Nanobody designs against a putative 2'-deoxynucleoside 5'-phosphate N-hydrolase

The target is putative 2'-deoxynucleoside 5'-phosphate N-hydrolase 1 from Methanococcoides burtonii.

Target sequence: MKVFLSGSIRGGRQMLPTYQFICRFLRNKGHEVLSWHVADSEVEGKESLLTETQIYERDMSFLQDSECMIAEVSMPSIGVGYEVCSAIKKGIPVMCVHMPDSNVSAMLLGNTYADISVRLWG

Starting nanobody, numbered sequentially along the chain: QVQLVESGGALVQPGGSLRLSCAASGFTFSNYWDRWYRQAPGKEREWVAGISSDGSSTKYEDSVKGRFTISRDDARNTVYLQMNSLKPEDTAVYYCAKFVWGEGLDFASYWGQGTQVTVSS

Predicted structure:
Amino acid sequence: MKVFLSGSIRGGRQMLPTYQFICRFLRNKGHEVLSWHVADSEVEGKESLLTETQIYERDMSFLQDSECMIAEVSMPSIGVGYEVCSAIKKGIPVMCVHMPDSNVSAMLLGNTYADISVRLWG
Amino acid sequence: QVQLVESGGALVQPGGSLRLSCAASGFTFSNYWDRWYRQAPGKEREWVAGISSDGSSTKYEDSVKGRFTISRDDARNTVYLQMNSLKPEDTAVYYCAKFVWGEGLDFASYWGQGTQVTVSS
Repeated sequence: MKVFLSGSIRGGRQMLPTYQFICRFLRNKGHEVLSWHVADSEVEGKESLLTETQIYERDMSFLQDSECMIAEVSMPSIGVGYEVCSAIKKGIPVMCVHMPDSNVSAMLLGNTYADISVRLWG
Repeated sequence: QVQLVESGGALVQPGGSLRLSCAASGFTFSNYWDRWYRQAPGKEREWVAGISSDGSSTKYEDSVKGRFTISRDDARNTVYLQMNSLKPEDTAVYYCAKFVWGEGLDFASYWGQGTQVTVSS
């Protein structure tokens, strides 16, 4: 399946190893990760060569083409929140995963949409 | 083996109605969504409607709201799409799908073969 992996870029990169693990796991299962750049250790440097509009349009195009979303939500991120909301509006199934003891937003933990599954990772 | 079989597609005049059915077999998951998609010639597949496995939540794409109704009959393992006030732009192959989140990061999707709906004078 075509999967959108959502994770923090500008909100911090502390979860990068987790994004890389999720990306490898999905690929090993035969899925295509459209937003694989979130797992790229060099993504901030590469994105410095793009305009803000180019980044936005690329990511929204990936989301449009995705059949489901896995969002890592341990770190607060405006971008992840925006992408999750956009996926819900488009009818794309969403799984949010987070580490134990992370401070996950009430907008996700308290979300009553049946399209979202919020899970402890690990 | 999970199987999804759509039926009910037909040629219908504008303003008409159809009910599509999606019969499932071999599916025993308890936390999933039933979804309808459609694909017109030369276009990408688009989501149409969804219903939660307990029937408590429904969602619709904006262009079908108020005209289409998704429902389920758990006793028959069947999901329906009632389509009213049909328009030529509703012409497409309609697919039912089930999406299931598994353990950990695992997941599966199951698709029917599609049923043709044609809205034409």

All structures and binding outcomes described here are computed, and none has been measured.

1. The starting binder, the first parent, receives Trp33→His and Asp106→Trp. Trp33 in CDR1 rests on target Ala114 and Asp115, while Asp106 in CDR3 forms a salt bridge with target Lys29. The design comes out far behind in the prediction. It has no reliable bound position, perhaps because it gives up both a broad ring and a charge pair.

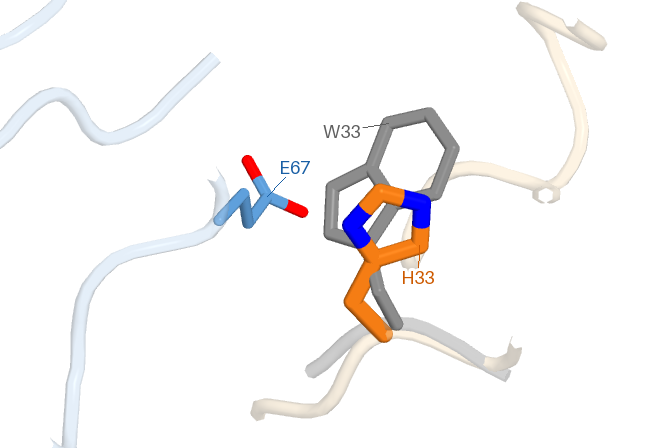
Trp33→His with target Glu67, the parent overlaid on the new pose, with the old side chain gray, the new one orange and target residues blue. Dashes in these pictures mark polar contacts in a single prediction; some don't hold up in repeat predictions, and the text doesn't count them.

2. The swaps are Thr58→Ile in CDR2 and Ser109→Arg in CDR3. Thr58 makes no lasting contact, and Ser109 touches target Met1. This is a better predicted binder and becomes the parent. Arg109 keeps the Met1 contact and adds a salt bridge to target Glu67, while binder Glu44 no longer sits near the like-charged target Asp65. Improved electrostatics is the likely reason, since Ile58 remains unengaged.

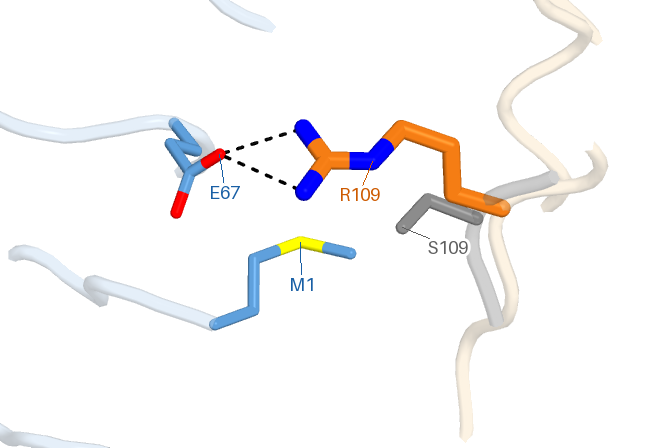
Ser109→Arg with target Met1 and Glu67.

3. This design combines Ser57→Phe in CDR2 with Trp101→Ile and Phe107→Tyr in CDR3. Ser57 touches target Tyr113, Trp101 covers target Cys68 and Pro93 to Met95, and Phe107 sits against target Met1, Leu26, His31 and Cys68. The prediction puts it far behind the parent. No dependable complex emerges, so the contacts cannot show which swap is responsible.

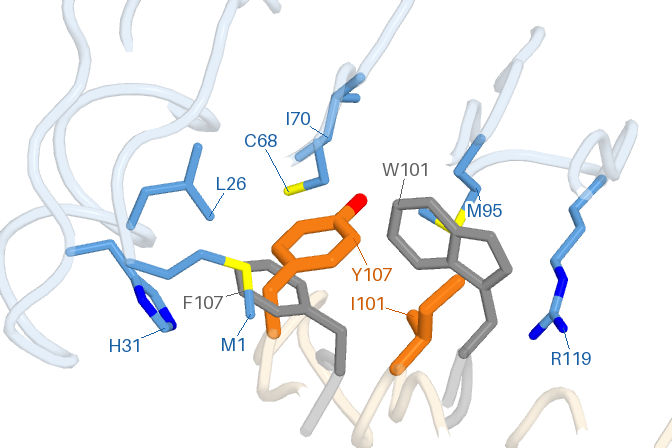
Phe107→Tyr and Trp101→Ile with target residues including Met1, Leu26, Cys68 and Met95.

4. Ser57→Ile, Gly102→Glu and Phe107→Ser come together. Ser57 and Phe107 have the contacts just described, and the backbone of Gly102 in CDR3 hydrogen-bonds to target Arg119. The result is a far poorer predicted binder, with no clear placement on the target. Replacing the ring at 107 with small, polar serine plausibly costs hydrophobic packing, though the other swaps may contribute.

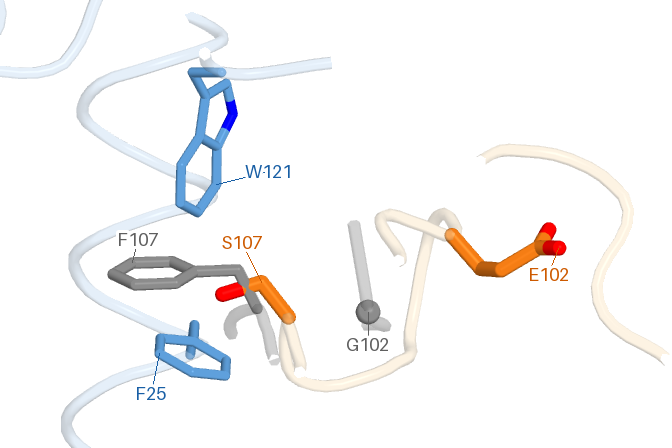
Phe107→Ser and Gly102→Glu with target Phe25 and Trp121, the parent overlaid on the new pose.

5. Trp101→Phe alone shrinks the ring lying over target Cys68, Pro93, Val94 and Met95. The design is probably a poorer predicted binder, and the parent stays. Phe101 keeps these contacts except Cys68. Elsewhere, binder Lys59 pairs with target Asp115 and binder Phe107 reaches target Ile70, so the contacts give no clear explanation.

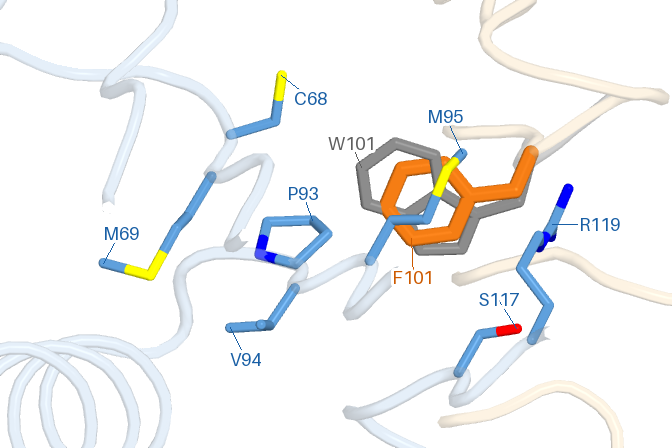
Trp101→Phe with target residues including Cys68, Pro93, Val94 and Met95.

6. Gly102→Lys and Gly104→Met replace two CDR3 glycines whose backbones hydrogen-bond to target Arg119. The pair comes out ahead in the prediction and is carried forward. Both hydrogen bonds go and Lys102 finds no stable partner, but Met104 lies across target Val97, Arg119, Leu120 and Trp121. Its flexible, nonpolar side chain probably repays the loss by covering surface that glycine cannot reach.

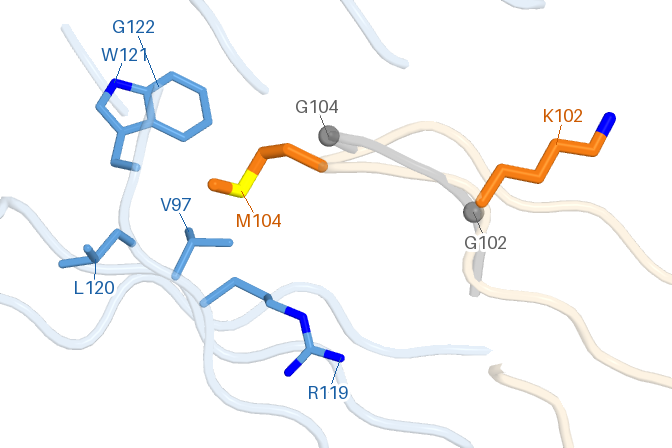
Gly104→Met and Gly102→Lys with target Val97 and Arg119 to Gly122.

7. CDR2 takes Ser52→Arg, Gly55→Ser and Ser57→Asn. Both old serines touch target Ala114, Ser57 also hydrogen-bonds to its backbone, and Gly55 has no regular partner. A far better predicted binder results, and it becomes the parent. Arg52 forms a salt bridge with target Asp115 and hydrogen-bonds to the backbone of target Tyr113. Asn57 bonds to the side chain and backbone of target Thr112 and leans on Tyr113, while Ser55 stays free. Binder Asn31 also gains a hydrogen bond to Asp115. This polar network likely explains the gain.

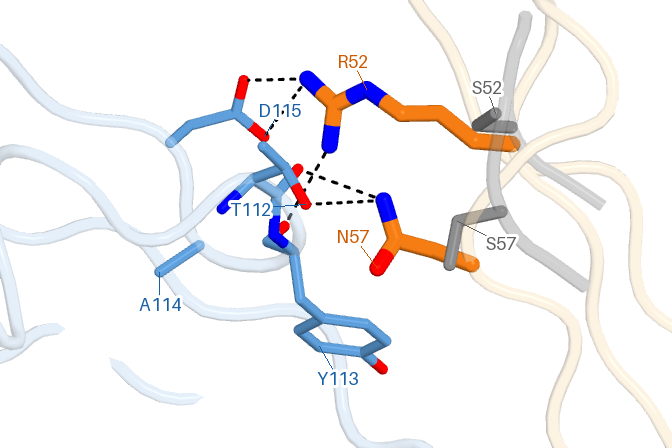
Ser57→Asn and Ser52→Arg with target Thr112 to Asp115.

8. The swaps are Asn57→His, Phe99→Ser and Met104→Tyr. Asn57 engages target Thr112 and Tyr113, Phe99 in CDR3 sits against target Met1, Cys68 and Pro93, and Met104 meets target Val97, Ser117 and Arg119. In the prediction this falls far behind, without a trustworthy binding arrangement. Disturbing hydrogen bonds and two packing sites at once may be too much, but the effects cannot be separated.

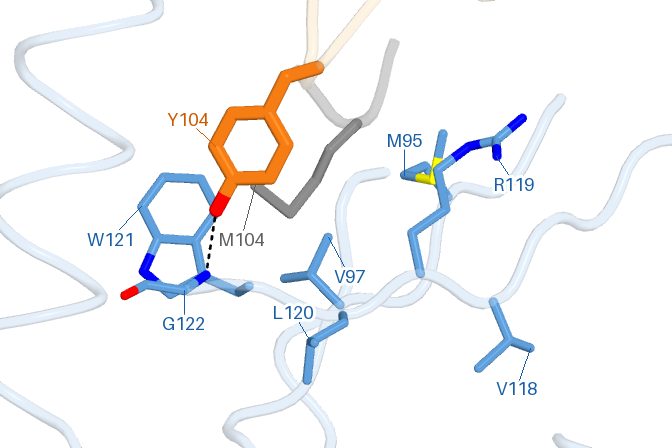
Met104→Tyr with target residues including Val97, Arg119 and Trp121.

9. Trp101→Ile is now made alone. In this parent, Trp101 touches target Cys68, Ile70 and Pro93 to Met95, and hydrogen-bonds to target Asp115. The design comes out ahead in the prediction and is the new parent. Ile101 touches only Met95 and Asp115, but binder Trp33 gains contact with target Val94 and Asp115 and a hydrogen bond to the backbone of target Tyr113. A compact, branched side chain may let Trp33 settle in a way that neither ring at 101 does. Design 3 therefore more likely suffers from its other swaps, although its parent differs.

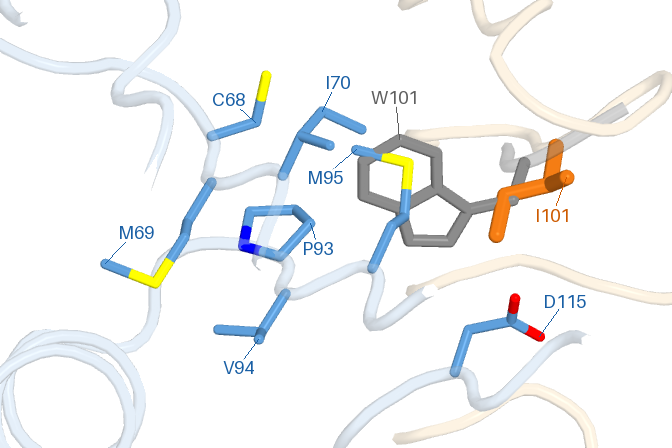
Trp101→Ile with target residues including Cys68, Val94, Met95 and Asp115.

10. CDR3 receives Leu105→Asn and Phe107→Tyr. Leu105 nestles among target Ile22, Phe25, Ile70 and Trp121, and Phe107 among target Met1, Val3, Leu26, His31, Cys68 and Met95. This is a much poorer predicted binder that cannot be placed with confidence. Both swaps bring polar groups to a largely hydrophobic surface, where they would probably shed water without finding good hydrogen-bond partners.

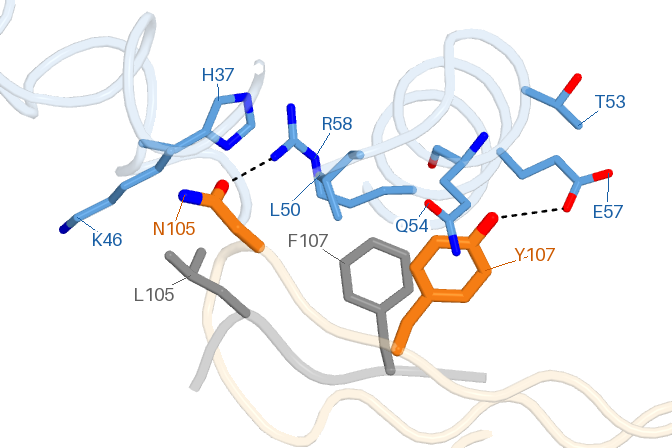
Phe107→Tyr and Leu105→Asn with target residues including His37, Leu50 and Gln54, the parent overlaid on the new pose.

11. Asn57→Arg is paired with Phe99→Tyr. Asn57 hydrogen-bonds to target Thr112, and Phe99 contacts target Met1, Cys68, Pro93 and Met95. The parent stays far ahead in the prediction, and the new design's position is uncertain. Arginine may be too long for the Thr112 bond, or the tyrosine hydroxyl may suit its nonpolar surroundings poorly.

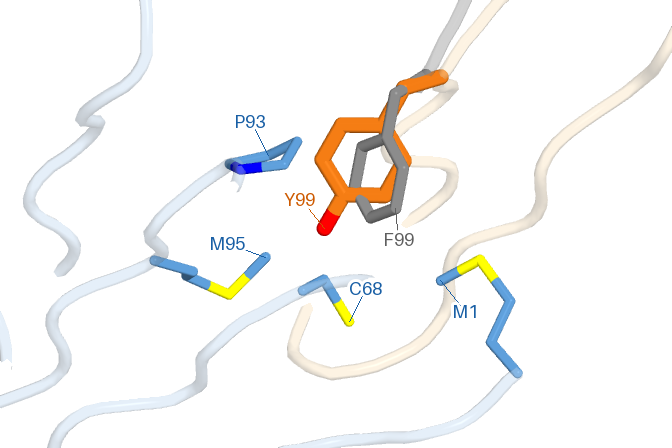
Phe99→Tyr with target Met1, Cys68, Pro93 and Met95.

12. This design has Asn31→His in CDR1 and Ala108→Met in CDR3. Asn31 hydrogen-bonds to target Asp115, and Ala108 only grazes target Met1. It comes out far behind in the prediction. His31 bonds to target Arg119 instead, and Met108 adds little contact. Binder Trp33 loses its hold on target Pro93, Val94 and the Tyr113 backbone, suggesting that CDR1 is less well seated.

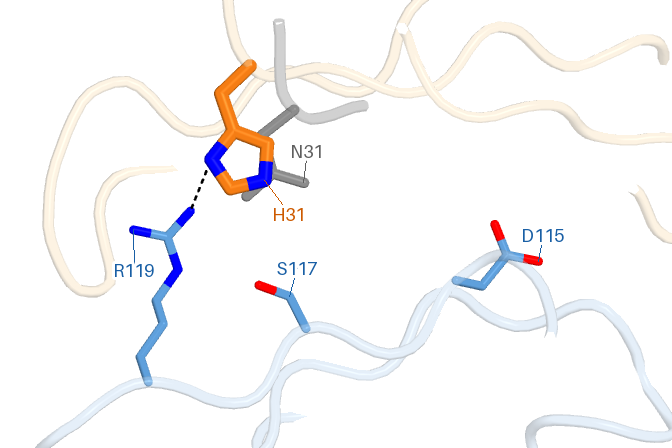
Asn31→His with target Asp115, Ser117 and Arg119.

13. The single swap Trp33→Arg replaces a ring that spans target Pro93, Val94 and Tyr113 to Asp115 and hydrogen-bonds to the Tyr113 backbone. It gives a far poorer predicted binder. Arg33 bonds to the target backbone at Ala114 and Ile116, while binder Asn31 and Arg52 lose their hydrogen bonds to Asp115 and Tyr113, respectively. The new bonds apparently cannot replace a flat ring that also supports its neighbours.

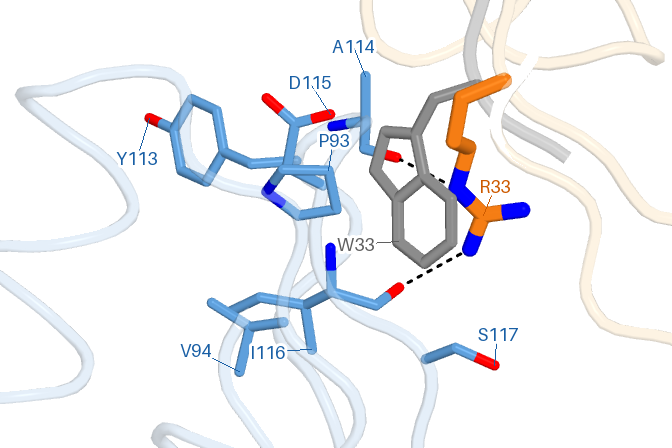
Trp33→Arg with target Pro93, Val94 and Tyr113 to Ser117.

14. Arg52→Ser restores the starting residue where arginine engages target Tyr113 and Asp115. The prediction leaves this design far behind the parent. Ser52 holds no consistent contact, the binder shifts, and its Trp33 slips off target Pro93 and Val94. As the only swap, it shows that Arg52 matters to predicted binding in this parent, probably through its reach and positive charge.

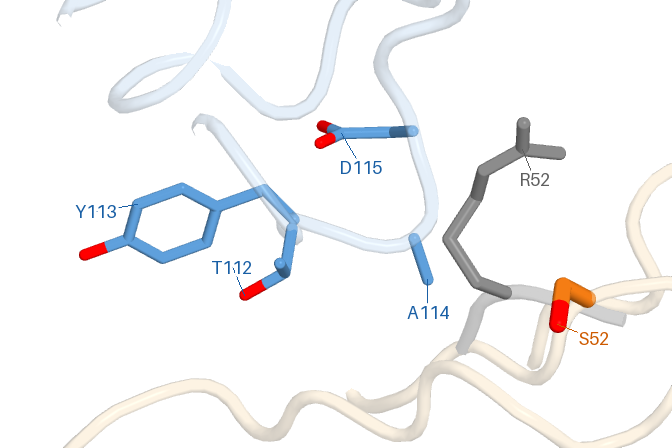
Arg52→Ser with target Thr112 to Asp115.

15. Lys59→Tyr in CDR2 joins Phe99→Ile and Met104→Leu. Lys59 touches target Tyr113, Phe99 meets target Met1, Cys68, Pro93 and Met95, and Met104 stretches over target Val97, Ser117 to Arg119 and Trp121. The design is a poorer predicted binder and is not kept. Tyr59 adds contact with target Ile88 and Lys89, but Ile99 loses Cys68 and Met95, and Leu104 retains only Arg119. The shorter, branched side chains seem to cost more than the tyrosine gains.

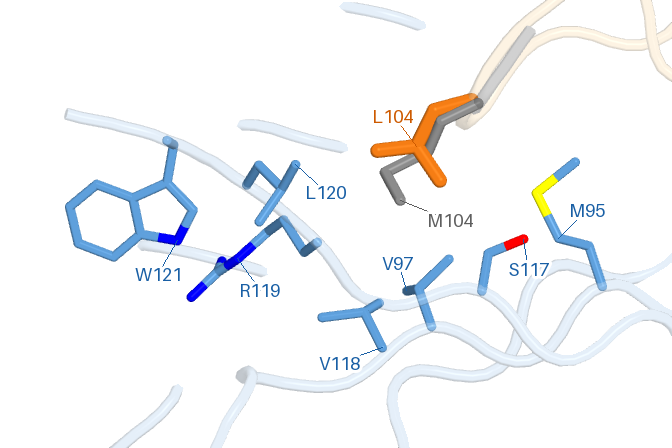
Met104→Leu with target Met95, Val97 and Ser117 to Trp121.

Design 9 is the best overall and a far better predicted binder than the start, with a confidently modelled interface. It carries Ser52→Arg, Gly55→Ser, Ser57→Asn, Thr58→Ile, Trp101→Ile, Gly102→Lys, Gly104→Met and Ser109→Arg.

Final sequence: QVQLVESGGALVQPGGSLRLSCAASGFTFSNYWDRWYRQAPGKEREWVAGIRSDSSNIKYEDSVKGRFTISRDDARNTVYLQMNSLKPEDTAVYYCAKFVIKEMLDFARYWGQGTQVTVSS

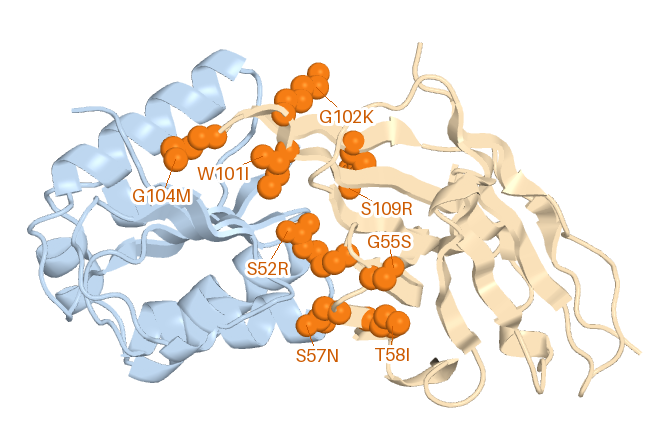
The whole final complex, with the target pale blue, the binder pale orange and side chains that differ from the start as orange spheres.

The predictions favor a binder whose CDR3 covers the target's hydrophobic surface with nonpolar side chains: Phe99 and Phe107 around target Met1 and Cys68, Leu105 by target Ile22 and Phe25, a long Met104 over target Val97 and Trp121, and a compact Ile101 at target Met95. Along target Thr112 to Asp115, they favor the binder's broad Trp33 ring and long, positive Arg52, each supported by a single swap, flanked by hydrogen-bonding Asn31 and Asn57. Binder Arg109 complements target Glu67, while the unvaried binder Arg35 and Trp47 sit around target Gly91.

The predictions disfavor giving up binder Trp33 or Arg52. Designs with polar groups at binder positions 99, 105 or 107, bulkier residues at 57, or histidine at 31 also come out far behind, though these swaps always come with others and their individual costs remain uncertain.